User: A binder at this site on a gammaproteobacterial YebG family protein has to satisfy the backbone of an exposed strand while fitting among hydrophobic and charged side chains.

The target sequence is: MAVEVLYRSSRDPERLFMDKAEADRYDKMLELAESLAEVLQKAVPDLTDKQAEDVGIYMARHRDLFAKAFKSQPDVLAELNGKESA

The starting binder is: SLIRIIIQKLAEGKYEGEVTPLDENNEPIPYGDIKIIVFNENGIIIEVEADEKADKEAVIKAAKKVVKAYLKMISQ

Structure prediction before any mutation:
């Protein structure tokens, strides 16, 4: 009898992980994204719910890069702009 | 927070799933309903064992999401 153990974030019912650590990192990314969306919408009240969500997720996906920028190296964010890539 | 899903193959084309919400320490939540989902490759038969106080509509909805996600994962 085969048994499979899977995990998902309560925040995303459609994505399953076999690795608990991967699921946890994904769940924590989404948790950060929610917090960012809330803060950003407070700072810019004209943001729609969708816009705040999209920005929050974007920043949370790149959280290691943003952490480096906030700590000591703001110039690393230029990797995300794409202005100078072409 | 995480939700743990244990899926057991009972027979050819027949599966049983157990869904357990986990707290911030990744431990089972004591008040959580443990839901039992039975499904097969040709159709979905959902049998739910839950506390009498459980919101059965929410339990069935959660069970359908688990089955849909699992069938998608194994169909690739």
């Amino acid at each position: 009898m085969a048994v499979e153990v899977l995990y998902r974030s309560s925040r995303d019912p459609e994505r399953l992980f076999m690795d608990k650590a991967e699921a946890d990192r994904y769940d924590k990314m989404l948790e950060l994204a929610e917090s960012l969306a809330e803060v950003l919408q407070k700072a810019v009240p004209d943001l729609t719910d969708k816009q705040a969500e999209d920005v929050g997720i974007y920043m949370a996906r790149h959280r290691d890069l943003f952490a480096k920028a906030f700590k000591s190296q703001p110039d690393v964010l230029a990797e995300l702009n794409g202005k100078e890539s072409a | 927070s995480l939700i743990r899903i244990i899926i057991q193959k009972l027979a050819e084309g027949k599966y049983e799933g157990e869904v357990t919400p986990l707290d911030e320490n990744n431990e089972p939540i004591p008040y959580g309903d443990i839901k039992i989902i039975v499904f097969n490759e040709n159709g979905i038969i959902i049998e739910v064992e839950a506390d009498e106080k459980a919101d059965k509509e929410a339990v069935i909805k959660a069970a359908k999401k688990v089955v849909k996600a699992y069938l998608k994962m194994i169909s690739q």

How do they meet?

Advisor: All structures and binding effects here come from calculation, not experiment. The binder's first strand runs antiparallel to the target's, its opening residues reach a target helix, and its own helix lies against target L6, P13 and L16. This is our initial working design.

User: Binder R4, on the pairing strand, rests against target V5 and Y7. Tell me what R4W does to predicted affinity.

Advisor: It lowers predicted affinity sharply, leaving no reliable pose. A rigid indole may not fit where arginine's flexible chain lies.

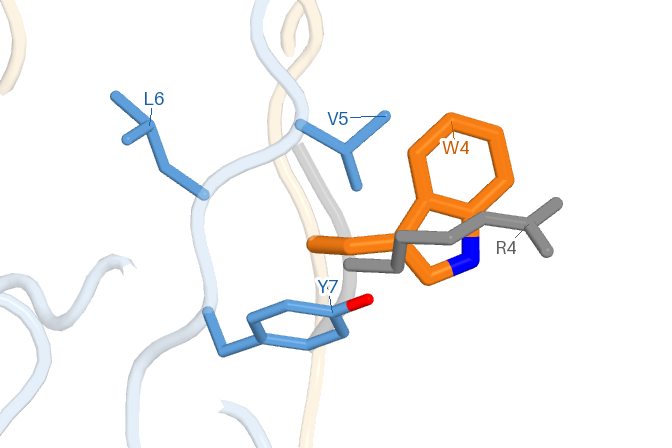
R4W beside target V5, L6 and Y7, with the old side chain gray, the new one orange and target residues blue. In every panel, a dashed line is a polar contact in that particular model; a bond that most other predictions lack is treated as absent in the text.

User: Binder L22, on the second strand, also touches target Y7. Describe how R4E with L22A is predicted to bind compared with the working design.

Advisor: It is predicted to bind more weakly, and its placement is uncertain. Both side chains get shorter, which may uncover target Y7.

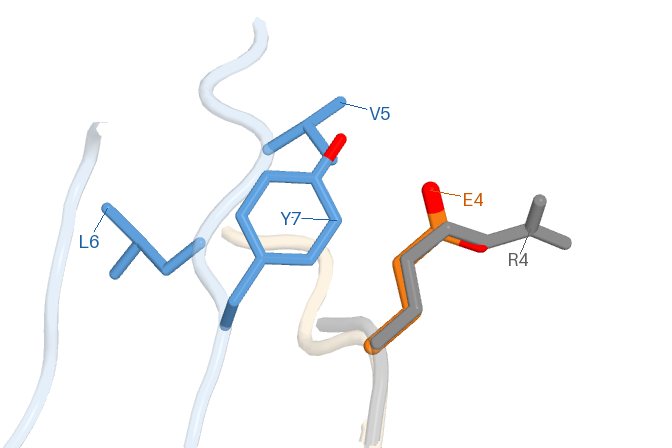
R4E near target V5, L6 and Y7.

User: Binder K9 makes a backbone hydrogen bond to target A2. Would K9V be expected to bind less well?

Advisor: Yes, much weaker binding is predicted, with no dependable pose. Valine can make the same backbone bond, so that contact doesn't explain the loss.

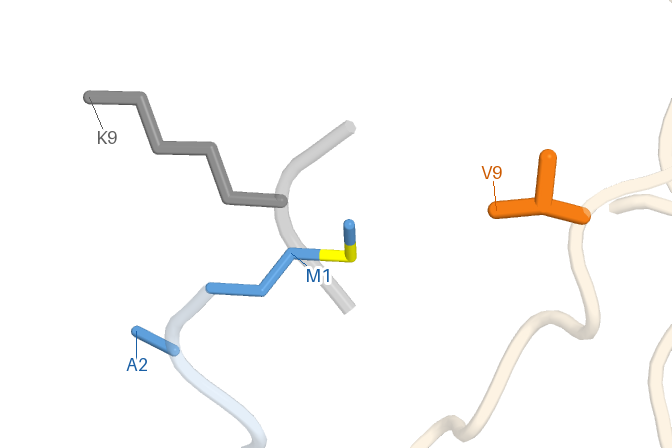
K9V overlaid on the earlier pose, near target M1 and A2.

User: Binder L2 sits against target A23, D24 and D27, while binder Y70 hydrogen-bonds to target E4 and touches L6. Should L2Y with Y70A be considered a gain in predicted binding?

Advisor: No, it is predicted to lose heavily, and no convincing complex forms. Crowding at the target helix or losing the original tyrosine's contacts could be responsible.

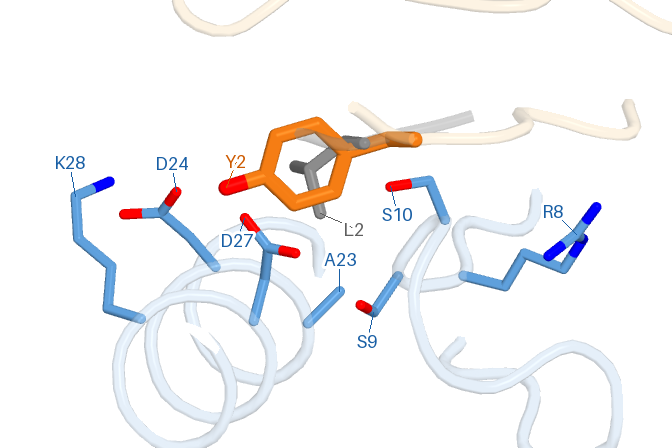
L2Y overlaid on the earlier pose, near target A23, D24 and D27.

User: Return to binder R4 and L22, which flank target Y7. Is modelled binding worse or better with R4A and L22A?

Advisor: Far worse in the prediction, without a settled pose. It differs from the R4E design only at binder position 4, so glutamate seems less damaging than alanine, perhaps because it retains more chain to cover the target strand.

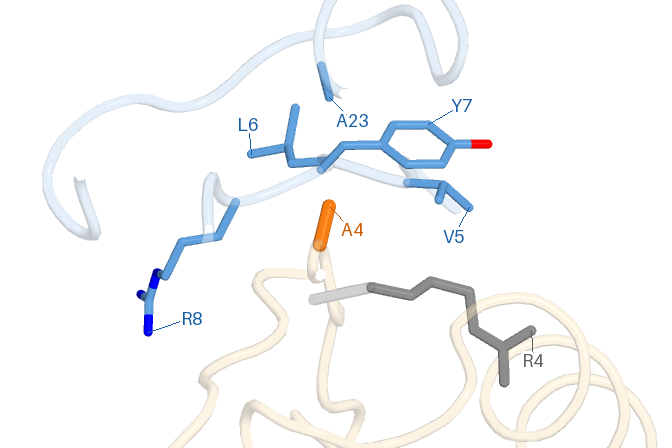
R4A near target V5, L6 and Y7.

User: Binder I6 only grazes target V3, E4 and V5, and binder I7 pairs with the backbone of target E4. Does I6V with I7L reduce predicted binding?

Advisor: Yes, it reduces computed binding. Those contacts persist, and binder L2 even gains one with target K20, so the contacts offer no explanation. Leucine's lower preference for strands might contribute.

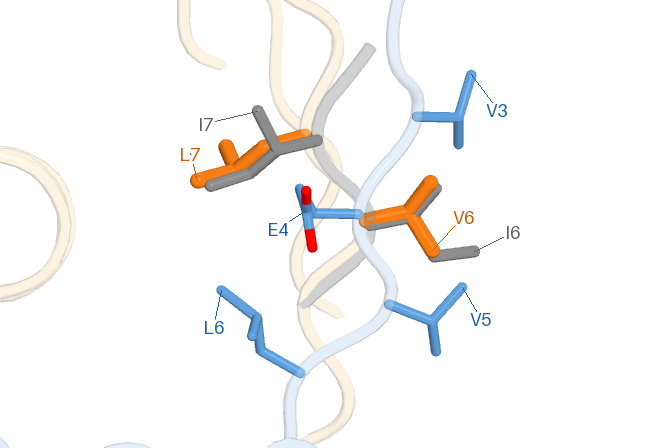
I6V and I7L opposite target V3, E4, V5 and L6.

User: Tell me what L2F does to computed affinity, replacing the binder leucine that touches target A23, D24 and D27.

Advisor: It lowers predicted affinity greatly, and the binder finds no clear position. Together with the L2Y design, this suggests an aromatic ring is too bulky against that helix.

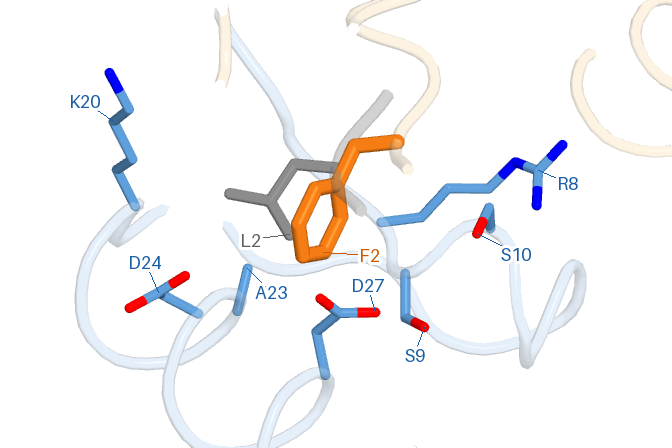
L2F overlaid on the earlier pose, near target A23, D24 and D27.

User: Binder S1 hydrogen-bonds to target S10 through backbone and side chain, and to D27 through its backbone. Describe how S1P compares.

Advisor: It is expected to bind far more weakly, with no trustworthy pose. Proline removes the hydroxyl and constrains the terminal nitrogen, probably disrupting that network.

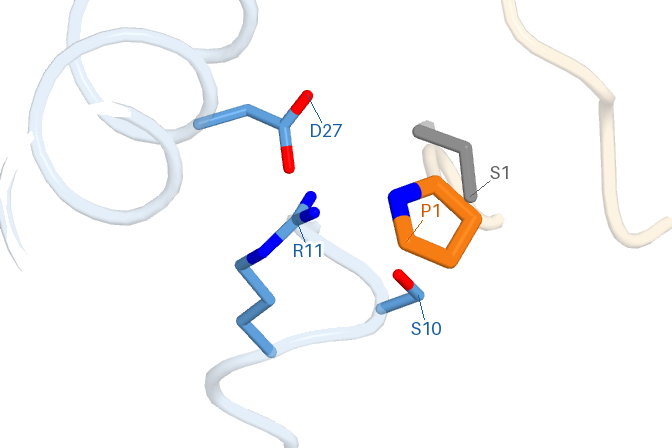
S1P overlaid on the earlier pose, near target S10, R11 and D27.

User: Binder I7 pairs with target E4, and M73, on the binder helix, touches target L6. Is weaker binding expected from I7L with M73V?

Advisor: Yes, much weaker binding is expected, and the pose becomes uncertain. Valine has less reach than methionine and suits helices poorly, though neither substitution is tested alone.

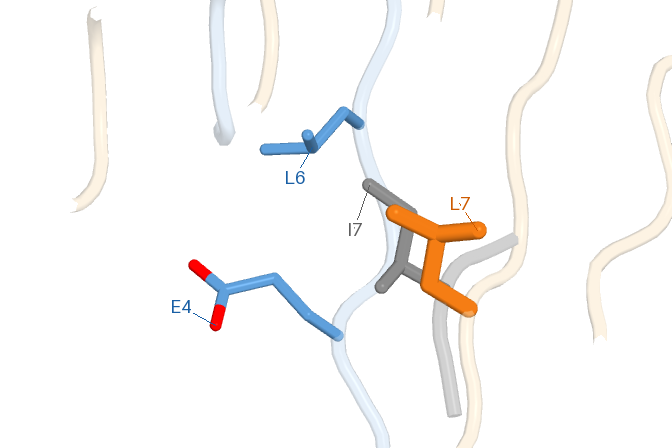
I7L near target E4 and L6.

User: Binder I37 lies in a loop with no steady target contact. Should I37K be considered a gain in modelled binding?

Advisor: Yes, it gains predicted binding and becomes the working design. The lysine makes no steady contact either, and the bond from binder K9 to target A2 drops out, so the contacts don't explain the gain. The effect may be indirect, through the binder's fold or charge.

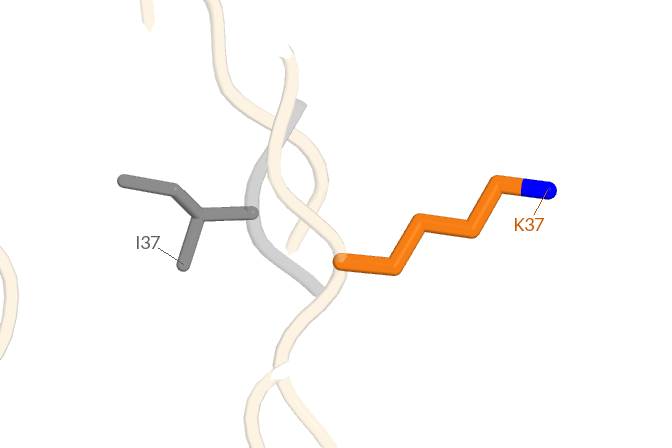
I37K, with no target residue close enough to draw.

User: Neither binder V38, in that loop, nor binder K61, on the helix, steadily touches the target. Is predicted binding worse or better with V38D and K61E?

Advisor: Much worse than the working design, by prediction, with no credible pose. No direct contact accounts for it, but the added negative charge might unsettle the binder or repel the acidic target.

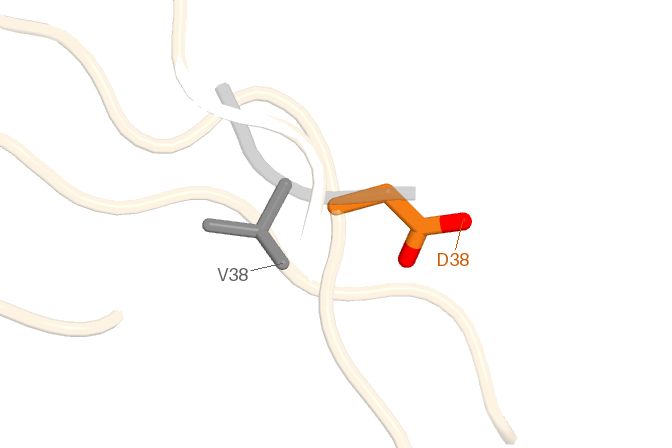
V38D overlaid on the earlier pose, with no target residue close enough to draw.

User: Does S1L reduce computed binding, replacing the binder serine bonded to target S10 and D27?

Advisor: Yes, modelled binding falls steeply, and no firm pose emerges. Leucine, like proline, lacks the hydroxyl, suggesting that this polar spot favors a small hydrogen-bonding side chain.

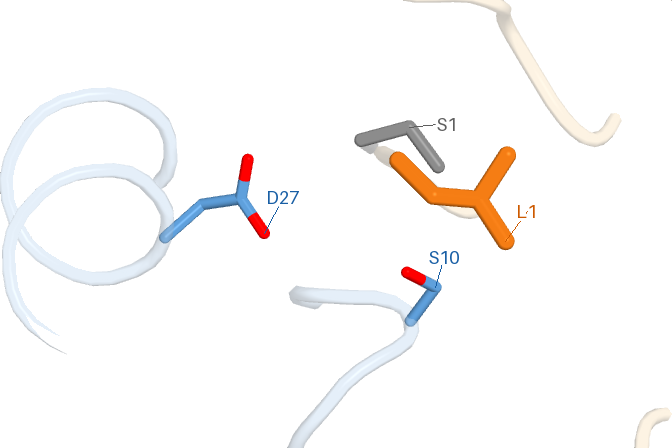
S1L overlaid on the earlier pose, near target S10 and D27.

User: Binder N26 touches target K20 from a loop, while binder I46, in another loop, has no steady contact. Tell me what N26E with I46D does to modelled affinity.

Advisor: It raises predicted affinity greatly, and both substitutions join I37K in the working design. Binder E26 keeps the contact with target K20 and adds a salt bridge, despite sitting near the like charge of target D24. Binder D46 has no steady target contact. The salt bridge is a plausible cause, but the two substitutions' effects can't be separated.

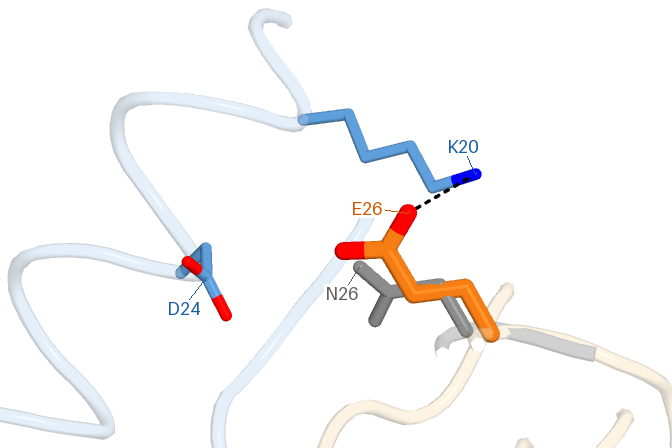
N26E near target K20 and D24.

User: Binder I3 pairs with the backbone of target R8 and lies against R8 and S10. Describe how I3E compares with the working design.

Advisor: It is predicted to bind more weakly. The glutamate keeps the backbone bond and packing with target R8 and adds a salt bridge to it, but loses target S10, while binder L2 loses target D27. An exposed ion pair apparently doesn't repay the loss of isoleucine's fit.

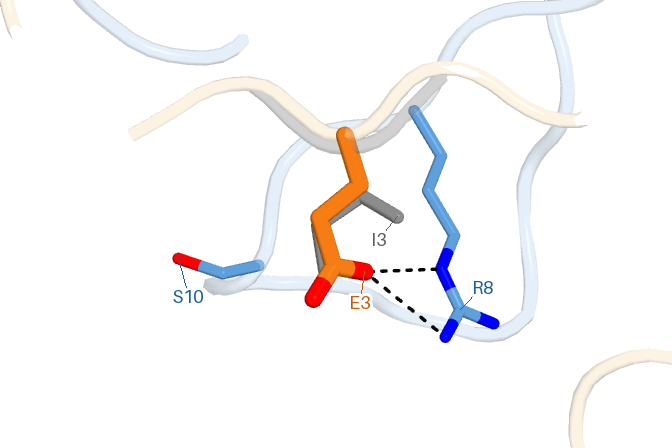
I3E near target R8 and S10.

User: Binder I5 pairs with target L6 and touches L6 and R8, while binder I7 pairs with target E4. Would I5K with I7L be expected to bind less well?

Advisor: Yes, far weaker binding is predicted, with no reliable placement. Lysine would put positive charge beside a leucine and an arginine, though I7L may share responsibility.

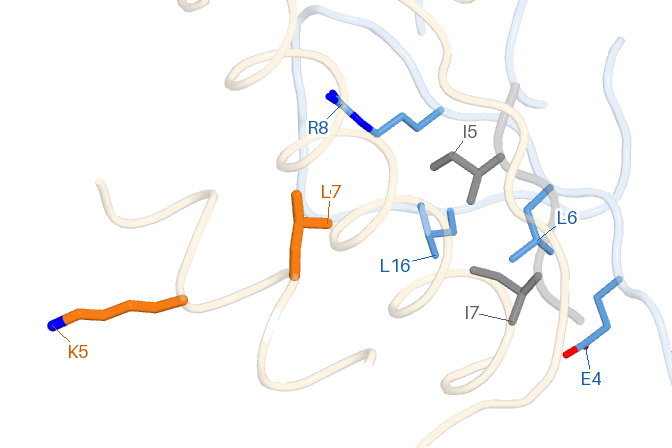
I5K and I7L overlaid on the earlier pose, near target E4, L6, R8 and L16.

User: Binder K9 has its backbone bond to target A2 again in the working design, and binder K65 touches target P13. Should K9M with K65E be considered a gain in computed binding?

Advisor: No, the predicted loss is large and the pose is unresolved. As with K9V, removing a lysine might matter, but either substitution could be the cause.

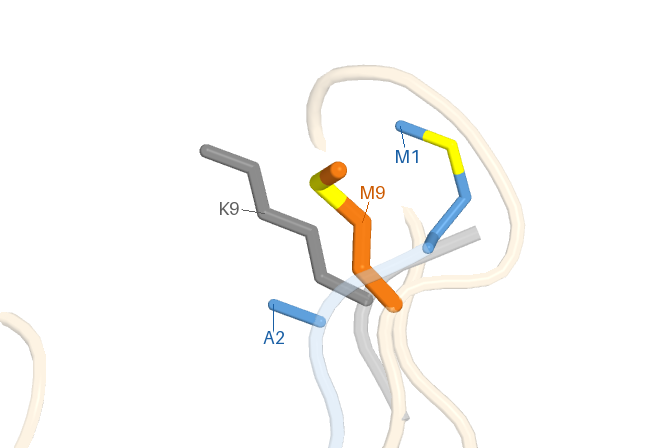
K9M overlaid on the earlier pose, near target M1 and A2.

User: Binder L2 meets the target helix, and binder I5 meets target L6 and R8. Is predicted binding worse or better with L2F and I5M?

Advisor: Far worse in the model, with no convincing complex. L2F alone was already very damaging in the starting design, so this says little about I5M.

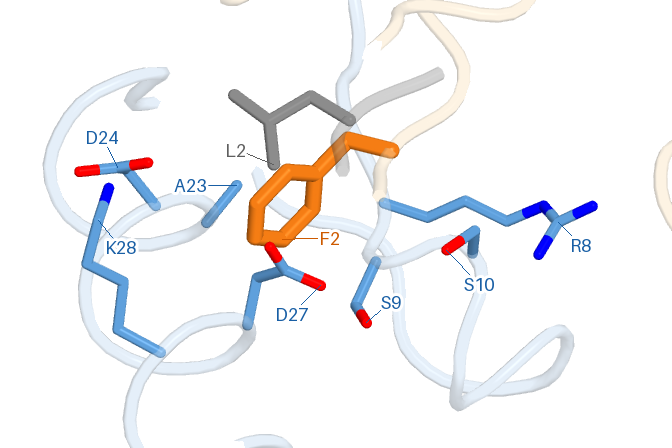
L2F overlaid on the earlier pose, near target A23, D24 and D27.

User: Which design comes out best overall?

Advisor: The one carrying I37K, N26E and I46D, which has a confidently modelled interface and is predicted to bind far better than the start.

Its sequence is: SLIRIIIQKLAEGKYEGEVTPLDENEEPIPYGDIKIKVFNENGIIDEVEADEKADKEAVIKAAKKVVKAYLKMISQ

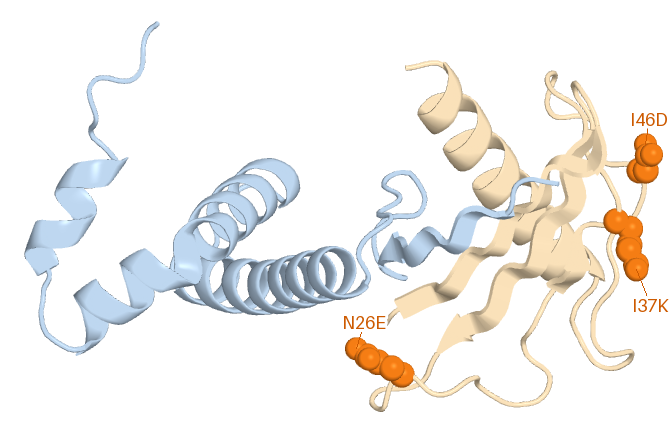
The whole final complex, with the target pale blue, the binder pale orange and side chains that differ from the start as orange spheres.

User: What does this target want from a binder?

Advisor: The predictions favor an intact paired strand, with binder positions 1, 3, 5, 7 and 9 bonded to the backbone of target S10, R8, L6, E4 and A2. Along the binder, they favor a small hydroxyl at 1, leucine at 2, isoleucine at 3, a long flexible side chain at 4 and lysine at 9.

Evidence from paired substitutions is less certain, but supports keeping binder I5 and I7 on the strand, L22 beside it, and Y70 and M73 over target L6. It also favors glutamate at binder 26, facing target K20, together with aspartate at 46. Lysine at binder 37 helps predicted binding without a steady contact.

The predictions argue against aromatic rings at binder 2, tryptophan at 4, proline or leucine at 1, and giving up the close fit of binder I3 for a salt bridge.